User: What surface does this antibody Fv cover on its target, a bacterial PemK family transcriptional regulator?

Target: MAARVNHGEIWLYRFKAPDKRRPVLVLSRQEAIPLLHTVMVAPVTSTIRDAPSQVVVGIDEGMKGPSAISLDHVQTVERSRLVQYVGALGPAKRREVCRALTIATGCV

Starting design: VH: QVQLVQSGAEVKKPGASVKVSCKAFGYNFLIYGIHWVRQAPGQGLEWVGWIYPHDGDTNYAQKFQGRVTMTRDTSISTAYMELSRLRSDDTAVYYCARTGYTPKRLAIWGQGTMVTVSS VL: DIQMTQSPSSVSASVGDRVTIACRASESVSYELNWYQQRPGKAPQLLIYAANKLHSGVPSRFSGSGSGTDFTLTINSLQPEDFATYYCQQSYNNTFTFGGGTKLEIK

Predicted starting complex, target first:
């Protein structure tokens, strides 16, 4: 049975291009996820920069090695293309993401 | 020219409170968290807590819960740490430091503020 | 709070020596472990972040290693300016606990 996608989870996102799957963080608020065909996501990359708009994640969040969530590259994707659960953020990392989004969107 | 400049030395009696300031220069004060770290004479570094200036969110070490309050005034790019019910073992140099993000680390430090608590 | 234990608490060495300092966390901090140098009467200065990355301007004779709970700072070919106190510090879970420090003295 396919698991429900939840806010704060990391999932593999399936690209249209040949069989590429990349980790993304689900950003959409929990209440909106079942109501919309799309969800807002941020890519997770192994390219870690010294940027206030990135959040470091690792093994505790389901990644194979050091990675960063890039809040400068938020996009909206089809919910059905989130094909495999990877992990989830704990409360501290969720708070970091909120701060990084505030910075990435210029709300500071 | 990123710089943190702290208020001057303080002498207090036990039971009093102290409020140390940390003024930021050369960067957007709202973006980076400010940490407070203390060091008693001849002792090691002890993390007290942090404040994020843009929303005022804080986190304190368990040892200081209920006695420390961290605030900021964004109009003058200044963070504050207030420690109440002072004891003689609160005598220390109190540093402010700015965190980086990816990963978090304390690269920019203030000069320190000596707080002496004596009867 | 995550507890950080440094060893040794002090070490005597000569210019040109290689020194290794250990740091142990009470639970995993992944790679989020920093090292600081503090000279007498001065504020601490960042040396290494993310376990093994050199901060800007830090000489290459400094290196860090480890992940999880066990970390090491290594100083190759000690110079006179390296005689200081060194602290590890975890930044993993929004608390920023320090190790007890290691004082490096001239033999």
């Amino acid at each position: 049975m396919a698991a429900r996608v939840n806010h704060g989870e990391i999932w593999l996102y399936r690209f249209k291009a040949p069989d590429k799957r990349r980790p993304v963080l689900v950003l959409s608020r929990q209440e909106a996820i079942p109501l919309l065909h799309t969800v807002m996501v941020a890519p997770v990359t192994s390219t870690i920069r010294d940027a206030p708009s990135q959040v470091v994640v690792g093994i505790d969040e389901g990644m194979k090695g050091p990675s960063a969530i890039s809040l400068d590259h938020v996009q909206t994707v089809e919910r059905s293309r989130l094909v495999q659960y990877v992990g989830a953020l704990g409360p501290a990392k969720r708070r970091e993401v909120c701060r990084a989004l505030t910075i990435a969107t210029g709300c500071v | 020219q990123v710089q943190l400049v702290q208020s001057g030395a303080e002498v207090k009696k036990p039971g009093a409170s102290v409020k140390v300031s940390c003024k930021a220069f050369g960067y957007n004060f709202l973006i980076y968290g400010i940490h407070w770290v203390r060091q008693a004479p001849g002792q090691g570094l002890e993390w007290v807590g942090w404040i994020y200036p843009h929303d005022g969110d804080t986190n304190y070490a368990q040892k200081f819960q209920g006695r420390v309050t961290m605030t900021r005034d964004t109009s003058i790019s200044t963070a504050y740490m207030e420690l109440s019910r002072l004891r003689s073992d609160d005598t220390a140099v109190y540093y402010c430091a700015r965190t980086g993000y990816t990963p978090k680390r304390l690269a920019i430090w203030g000069q320190g503020t000596m707080v002496t608590v004596s009867s | 709070d995550i507890q950080m234990t440094q060893s040794p608490s002090s070490v005597s060495a000569s210019v040109g020596d290689r020194v290794t300092i250990a740091c142990r966390a009470s639970e995993s901090v992944s790679y989020e472990l920093n090292w600081y140098q503090q000279r007498p009467g001065k504020a601490p200065q960042l040396l290494i972040y993310a376990a093994n990355k050199l901060h800007s301007g830090v000489p290459s004779r400094f290196s860090g290693s480890g992940s999880g709970t066990d970390f090491t700072l290594t100083i190759n070919s000690l110079q006179p300016e390296d005689f200081a106190t060194y602290y590890c510090q975890q930044s993993y879970n929004n608390t920023f606990t320090f190790g007890g420090g290691t004082k490096l003295e001239i033999k």

Model: It covers loops and a short strand bearing hydrophobic and acidic side chains, plus a charged helix. All structures and outcomes here are computed predictions about the interface, not measurements. H: and L: mark the binder's heavy and light chains, each numbered sequentially; unprefixed residues are the target's.

User: L:Tyr31, in CDR-L1, rests against Pro66. Does L:Y31F bring about stronger binding?

Model: Yes, stronger binding is predicted, and this becomes the baseline. Phenylalanine reaches Ile48 and Val56 as well as Pro66. Losing the hydroxyl probably lets the ring settle into this hydrophobic patch.

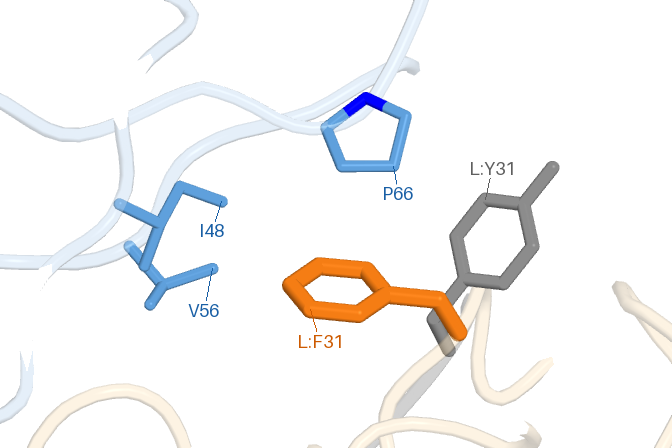
L:Y31F beside Ile48, Val56 and Pro66, with the old side chain gray, the new orange and target residues blue. These views use one predicted model apiece and draw its polar contacts as dashes; the text follows the consensus of the predictions, so the two can differ.

User: How does L:F31I, replacing the ring on those three residues, alter recognition?

Model: Predicted recognition worsens, so phenylalanine stays. Isoleucine touches only Pro66, suggesting that hydrophobicity needs the ring's reach.

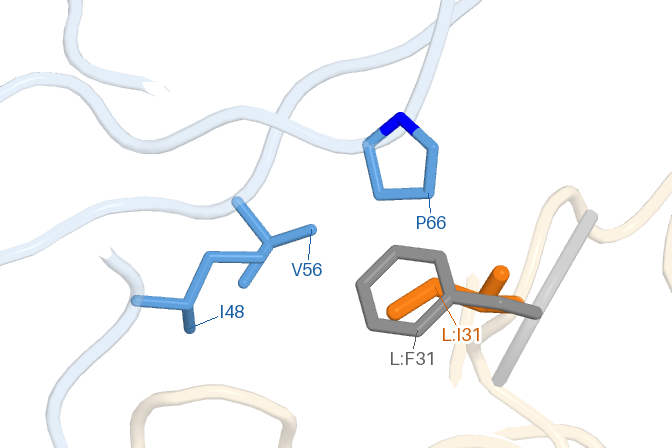
L:F31I beside Ile48, Val56 and Pro66.

User: In CDR-H2, H:Tyr52 touches Arg99. In CDR-H3, H:Tyr101 meets Ala51 and Pro52, while H:Thr102 touches Gln54 and Val56 and hydrogen-bonds to the Arg49 and Ala51 backbone. Evaluate H:Y52E, H:Y101M and H:T102V together.

Model: Predicted affinity decreases sharply. The variant cannot be placed reliably, so contacts offer no explanation, and no single substitution can be blamed.

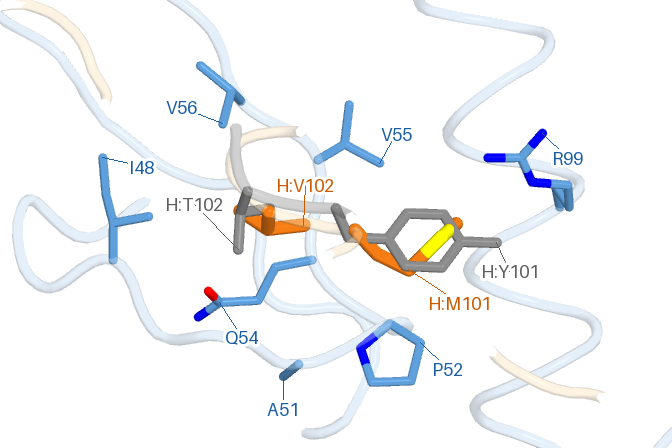
H:T102V and H:Y101M near Ala51, Pro52, Gln54 and Val56.

User: H:Gly100 lacks steady contacts, H:Tyr101 meets Ala51 and Pro52, and L:Phe31 covers its patch. Is combining H:G100A, H:Y101V and L:F31I an improvement or a regression?

Model: A predicted regression. Alanine grazes Asp50, valine keeps only Pro52, and isoleucine only Pro66. L:F31I is unfavorable alone and may contribute here.

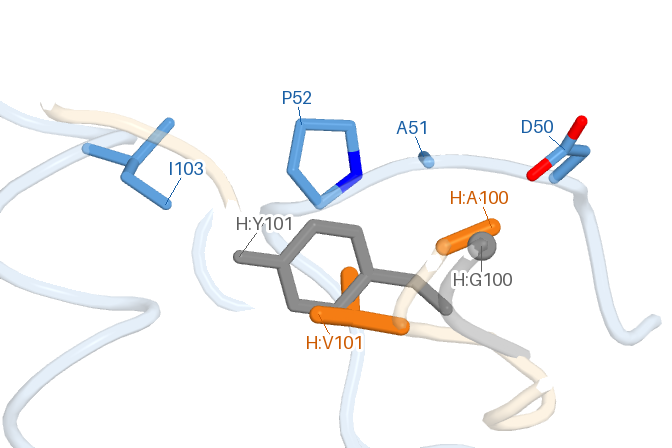
H:Y101V and H:G100A near Asp50, Ala51 and Pro52.

User: H:Thr102 bonds to the target's backbone. Does H:T102D strengthen binding?

Model: No, predicted binding weakens greatly, with no dependable binding geometry. A carboxylate is probably costly to bury beside backbone carbonyls and Asp50.

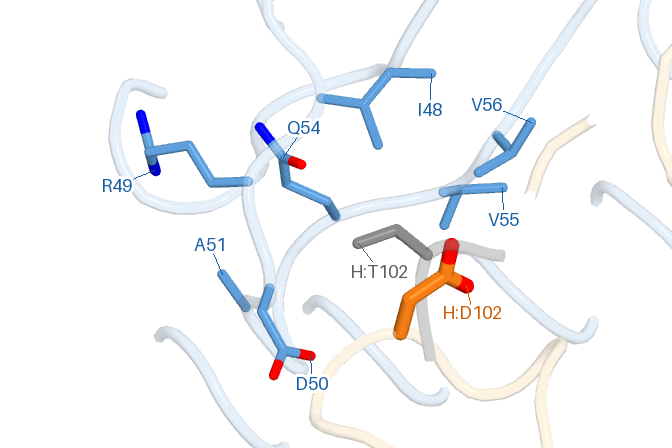
H:T102D near Arg49, Asp50, Ala51 and Gln54.

User: How does H:T102W, at that same backbone contact, alter recognition?

Model: Modelled recognition worsens greatly, and the baseline stands. Placement is again uncertain; the indole is plausibly too bulky for threonine's niche.

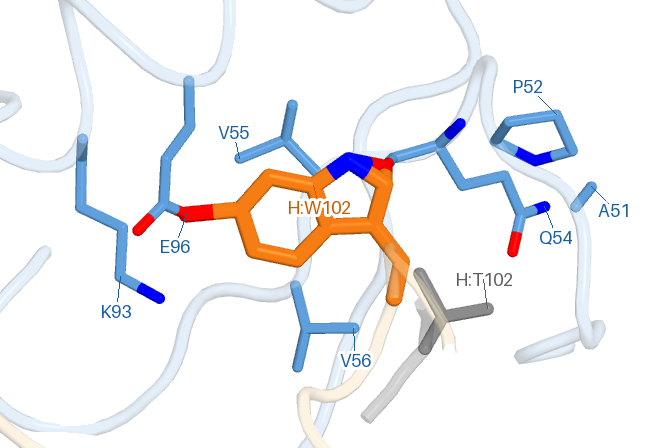
H:T102W near Ala51, Gln54, Val56 and Glu96.

User: H:Ile31, in CDR-H1, lies against Ile103 and Val108. Evaluate the effect of H:I31F on affinity.

Model: No discernible effect is predicted, so isoleucine stays. The ring keeps only Val108. CDR-H2 gains contacts with Arg95 but loses a salt bridge to Arg99, so the changes may cancel.

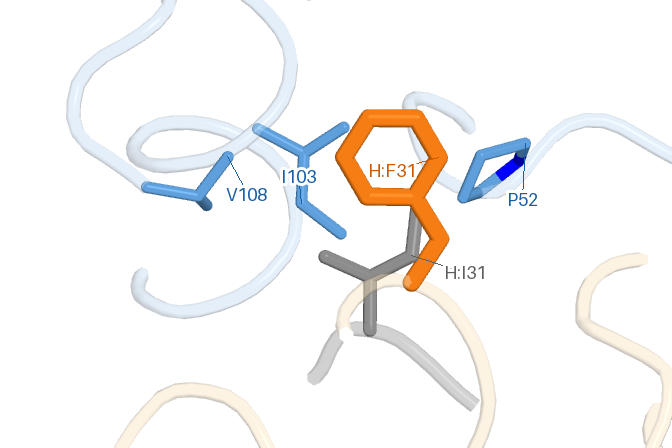
H:I31F beside Pro52, Ile103 and Val108.

User: Is H:Y101R, replacing the ring on Ala51 and Pro52, an improvement or a regression?

Model: Neither; it is predicted to perform on par and is not kept. Arginine lies against Pro52 and Ile103 and hydrogen-bonds to the Pro52 and Glu96 backbone, perhaps just repaying the cost of shielding its charge from water.

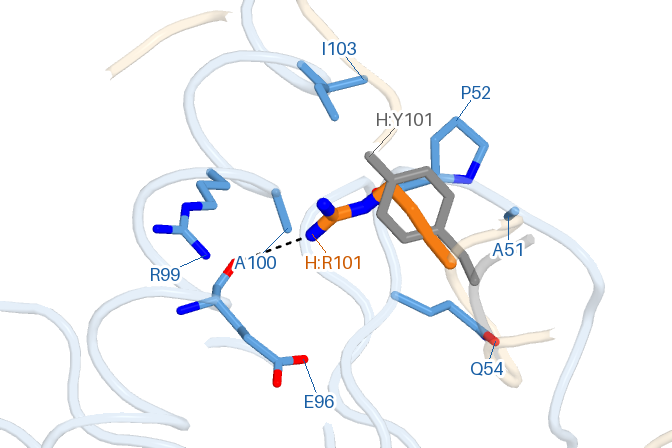
H:Y101R near Pro52, Glu96 and Ile103.

User: Does replacing that same ring through H:Y101M alone strengthen binding?

Model: Yes, computed binding is stronger, making this the baseline. Methionine contacts Asp50 and Pro52, and H:Ile31 also reaches Pro52. A flexible side chain may follow this loop more closely.

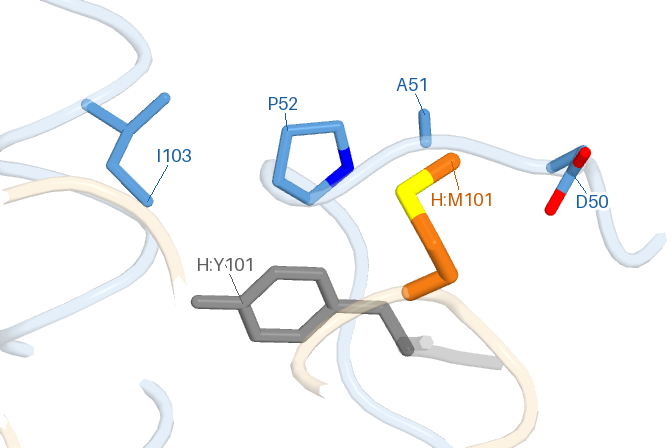
H:Y101M near Asp50, Ala51 and Pro52.

User: H:Gly100 now just brushes Pro52. How does H:G100N alter recognition?

Model: Predicted recognition is essentially unchanged, so glycine stays. Asparagine hydrogen-bonds to Asp50, which may merely replace bonds to water.

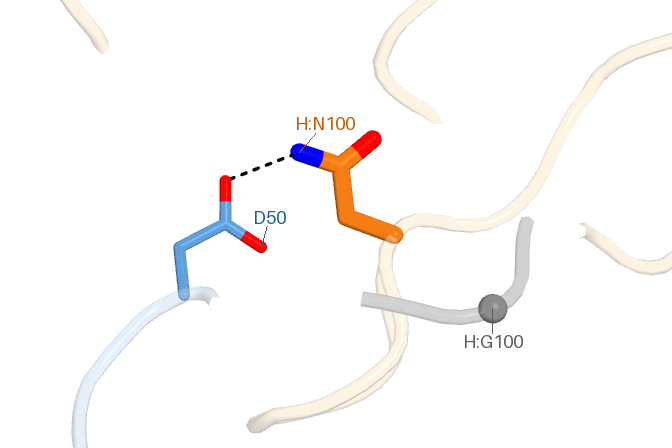
H:G100N beside Asp50.

User: L:Phe31 still covers Ile48, Val56 and Pro66. Evaluate L:F31E.

Model: Expected affinity drops steeply, and no trustworthy arrangement emerges. This nonpolar patch probably offers a charge nothing in return for lost water.

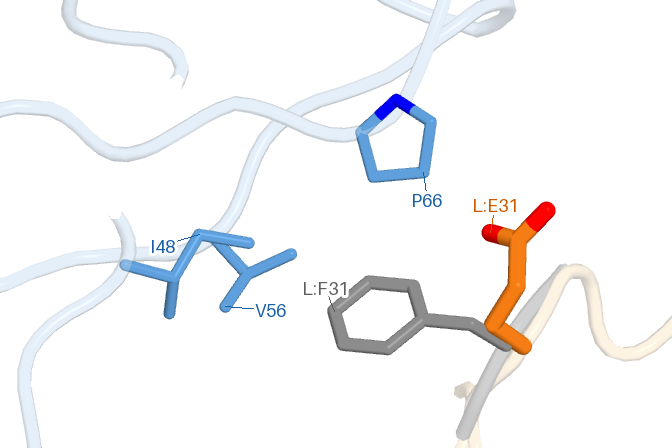
L:F31E, laid onto the earlier design's pose, beside Ile48, Val56 and Pro66.

User: H:Thr102 now bonds to the Ala51 and Gln54 backbone, H:Lys104 forms a salt bridge with Glu96, and L:Tyr92 in CDR-L3 hydrogen-bonds to Asp60. Is combining H:T102S, H:K104Y and L:Y92R an improvement or a regression?

Model: A large predicted regression, so none is kept. H:Ser102 bonds to Asp50, H:Tyr104 bonds to Glu96 and the Val56 backbone, and L:Arg92 pairs with Asp60. Losing lysine's salt bridge may outweigh these contacts, but this trial cannot separate the three substitutions.

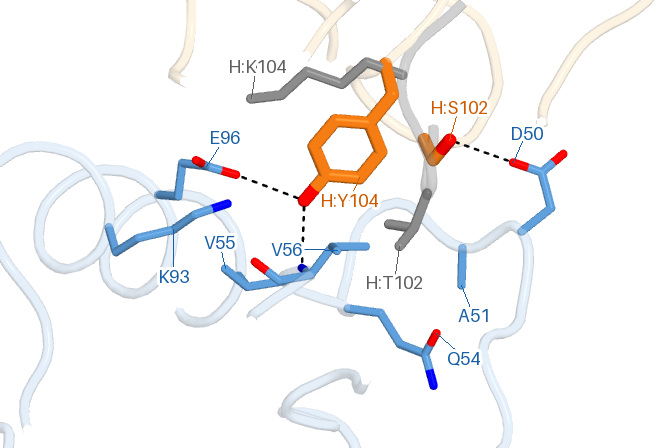
H:T102S and H:K104Y near Asp50, Val56 and Glu96.

User: H:Met101 touches Asp50 and Pro52, H:Thr102 holds those backbone bonds, and L:Asn94 in CDR-L3 skims Ala92 and Arg95. Do H:M101Y, H:T102S and L:N94D together strengthen binding?

Model: Yes, stronger binding is predicted, and all three enter the baseline. Tyrosine returns to Ala51 and Pro52. Serine hydrogen-bonds with Gln54 and the Val56 backbone and nestles against Val55 and Val56, while neighboring H:Pro103 gains Ile48 and Val56. L:Asp94 touches Ala92 and forms a salt bridge with Arg95. A closer fit along the strand and the new charge pair may both help, though neither is isolated.

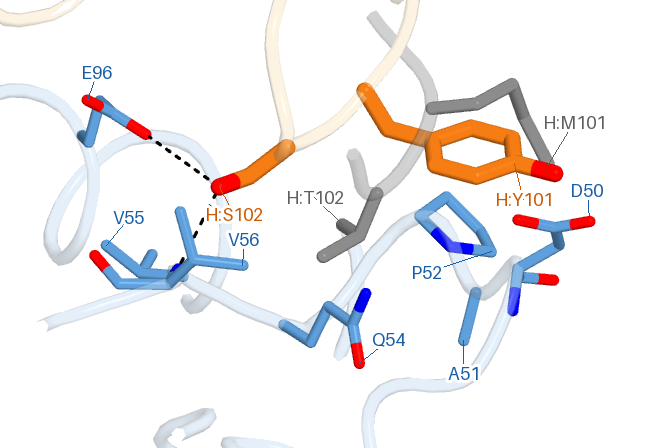
H:T102S and H:M101Y near Ala51, Pro52, Gln54 and Val56.

User: With H:Tyr101 back on Ala51 and Pro52, how does H:Y101F alter recognition?

Model: Modelled recognition is about the same, so tyrosine stays. Phenylalanine keeps Pro52 and trades Ala51 for Ile103, suggesting that the hydroxyl adds little.

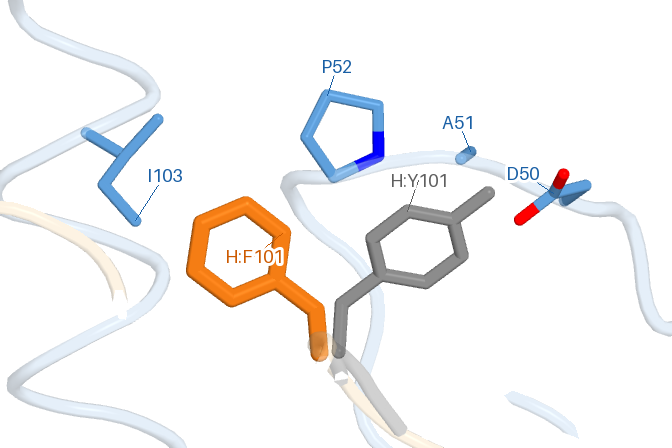
H:Y101F near Ala51, Pro52 and Ile103.

User: H:Lys104 pairs with Glu96 but sits near the like-charged Lys93. Evaluate H:K104W.

Model: Predicted affinity decreases greatly. Tryptophan touches and hydrogen-bonds to Glu96, but the salt bridge disappears and H:Pro103 loses Ile48. The charge pair probably matters more than any repulsion from Lys93, and added bulk may disturb the loop.

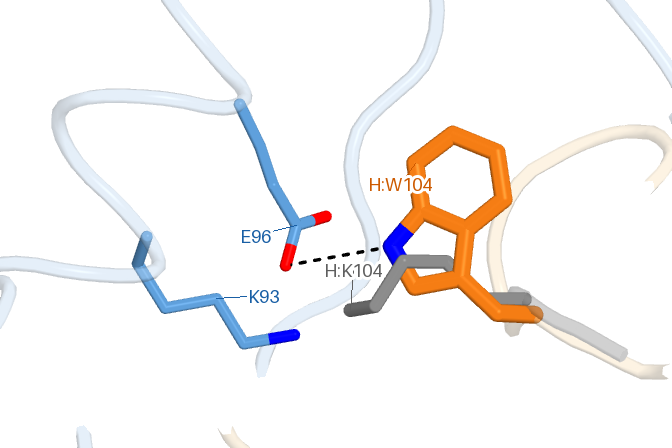
H:K104W beside Lys93 and Glu96.

User: L:Phe31 now contacts Ile48, Val56, Gly58 and Pro66. Is L:F31Y an improvement or a regression?

Model: A large predicted regression. Tyrosine touches only Gly65 and Pro66, and H:Ser102 loses its bond to Gln54. As the first trial suggests, the hydroxyl seems to keep the ring out of the patch.

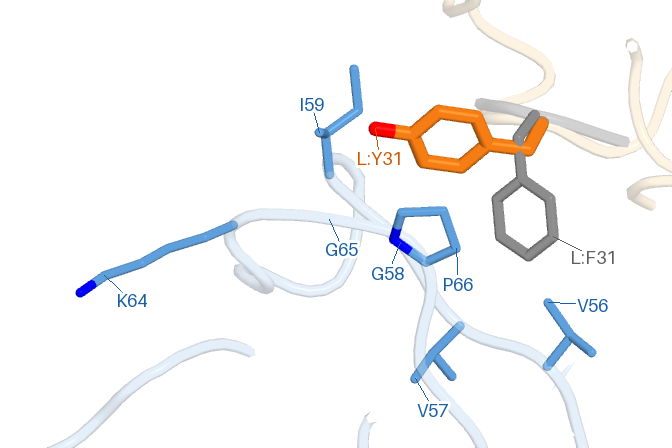
L:F31Y near Val56, Gly58, Gly65 and Pro66.

User: Which variant ranks highest overall?

Model: The one carrying L:Y31F, H:T102S and L:N94D, predicted to bind far better than the start.

Its sequence: VH: QVQLVQSGAEVKKPGASVKVSCKAFGYNFLIYGIHWVRQAPGQGLEWVGWIYPHDGDTNYAQKFQGRVTMTRDTSISTAYMELSRLRSDDTAVYYCARTGYSPKRLAIWGQGTMVTVSS VL: DIQMTQSPSSVSASVGDRVTIACRASESVSFELNWYQQRPGKAPQLLIYAANKLHSGVPSRFSGSGSGTDFTLTINSLQPEDFATYYCQQSYNDTFTFGGGTKLEIK

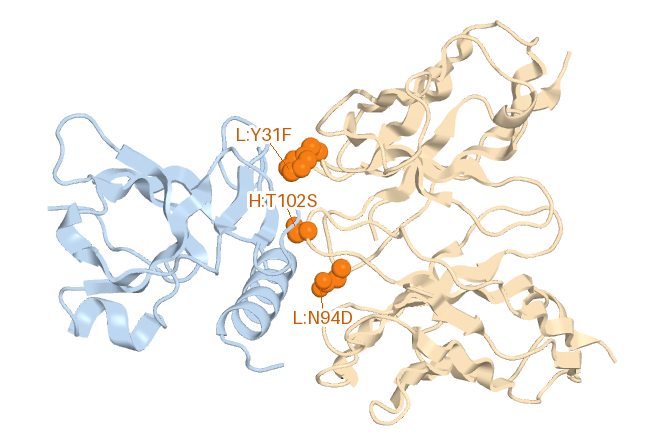
The whole final complex, with the target pale blue, the binder pale orange and side chains that differ from the start as orange spheres.

User: What does this target want from a binder?

Model: The predictions favor a nonpolar ring, L:Phe31, against Ile48, Val56 and Pro66; a small hydroxyl side chain at H:102, beside the Gln54 to Val56 strand; and positive H:Lys104 opposite Glu96. The top design also pairs L:Asp94 with Arg95, though that substitution appears only in combination. Its salt bridges from H:Asp57 to Arg99 and H:Arg105 to Asp50 remain untested.

H:101 is more tolerant, accepting long or aromatic side chains against Pro52, with methionine ahead of tyrosine in their one direct comparison. Neither H:I31F nor H:G100N offers a predicted gain.

The predictions argue against tyrosine, isoleucine or glutamate at L:31, negative charge or bulk at H:102, and exchanging H:Lys104 for an aromatic residue.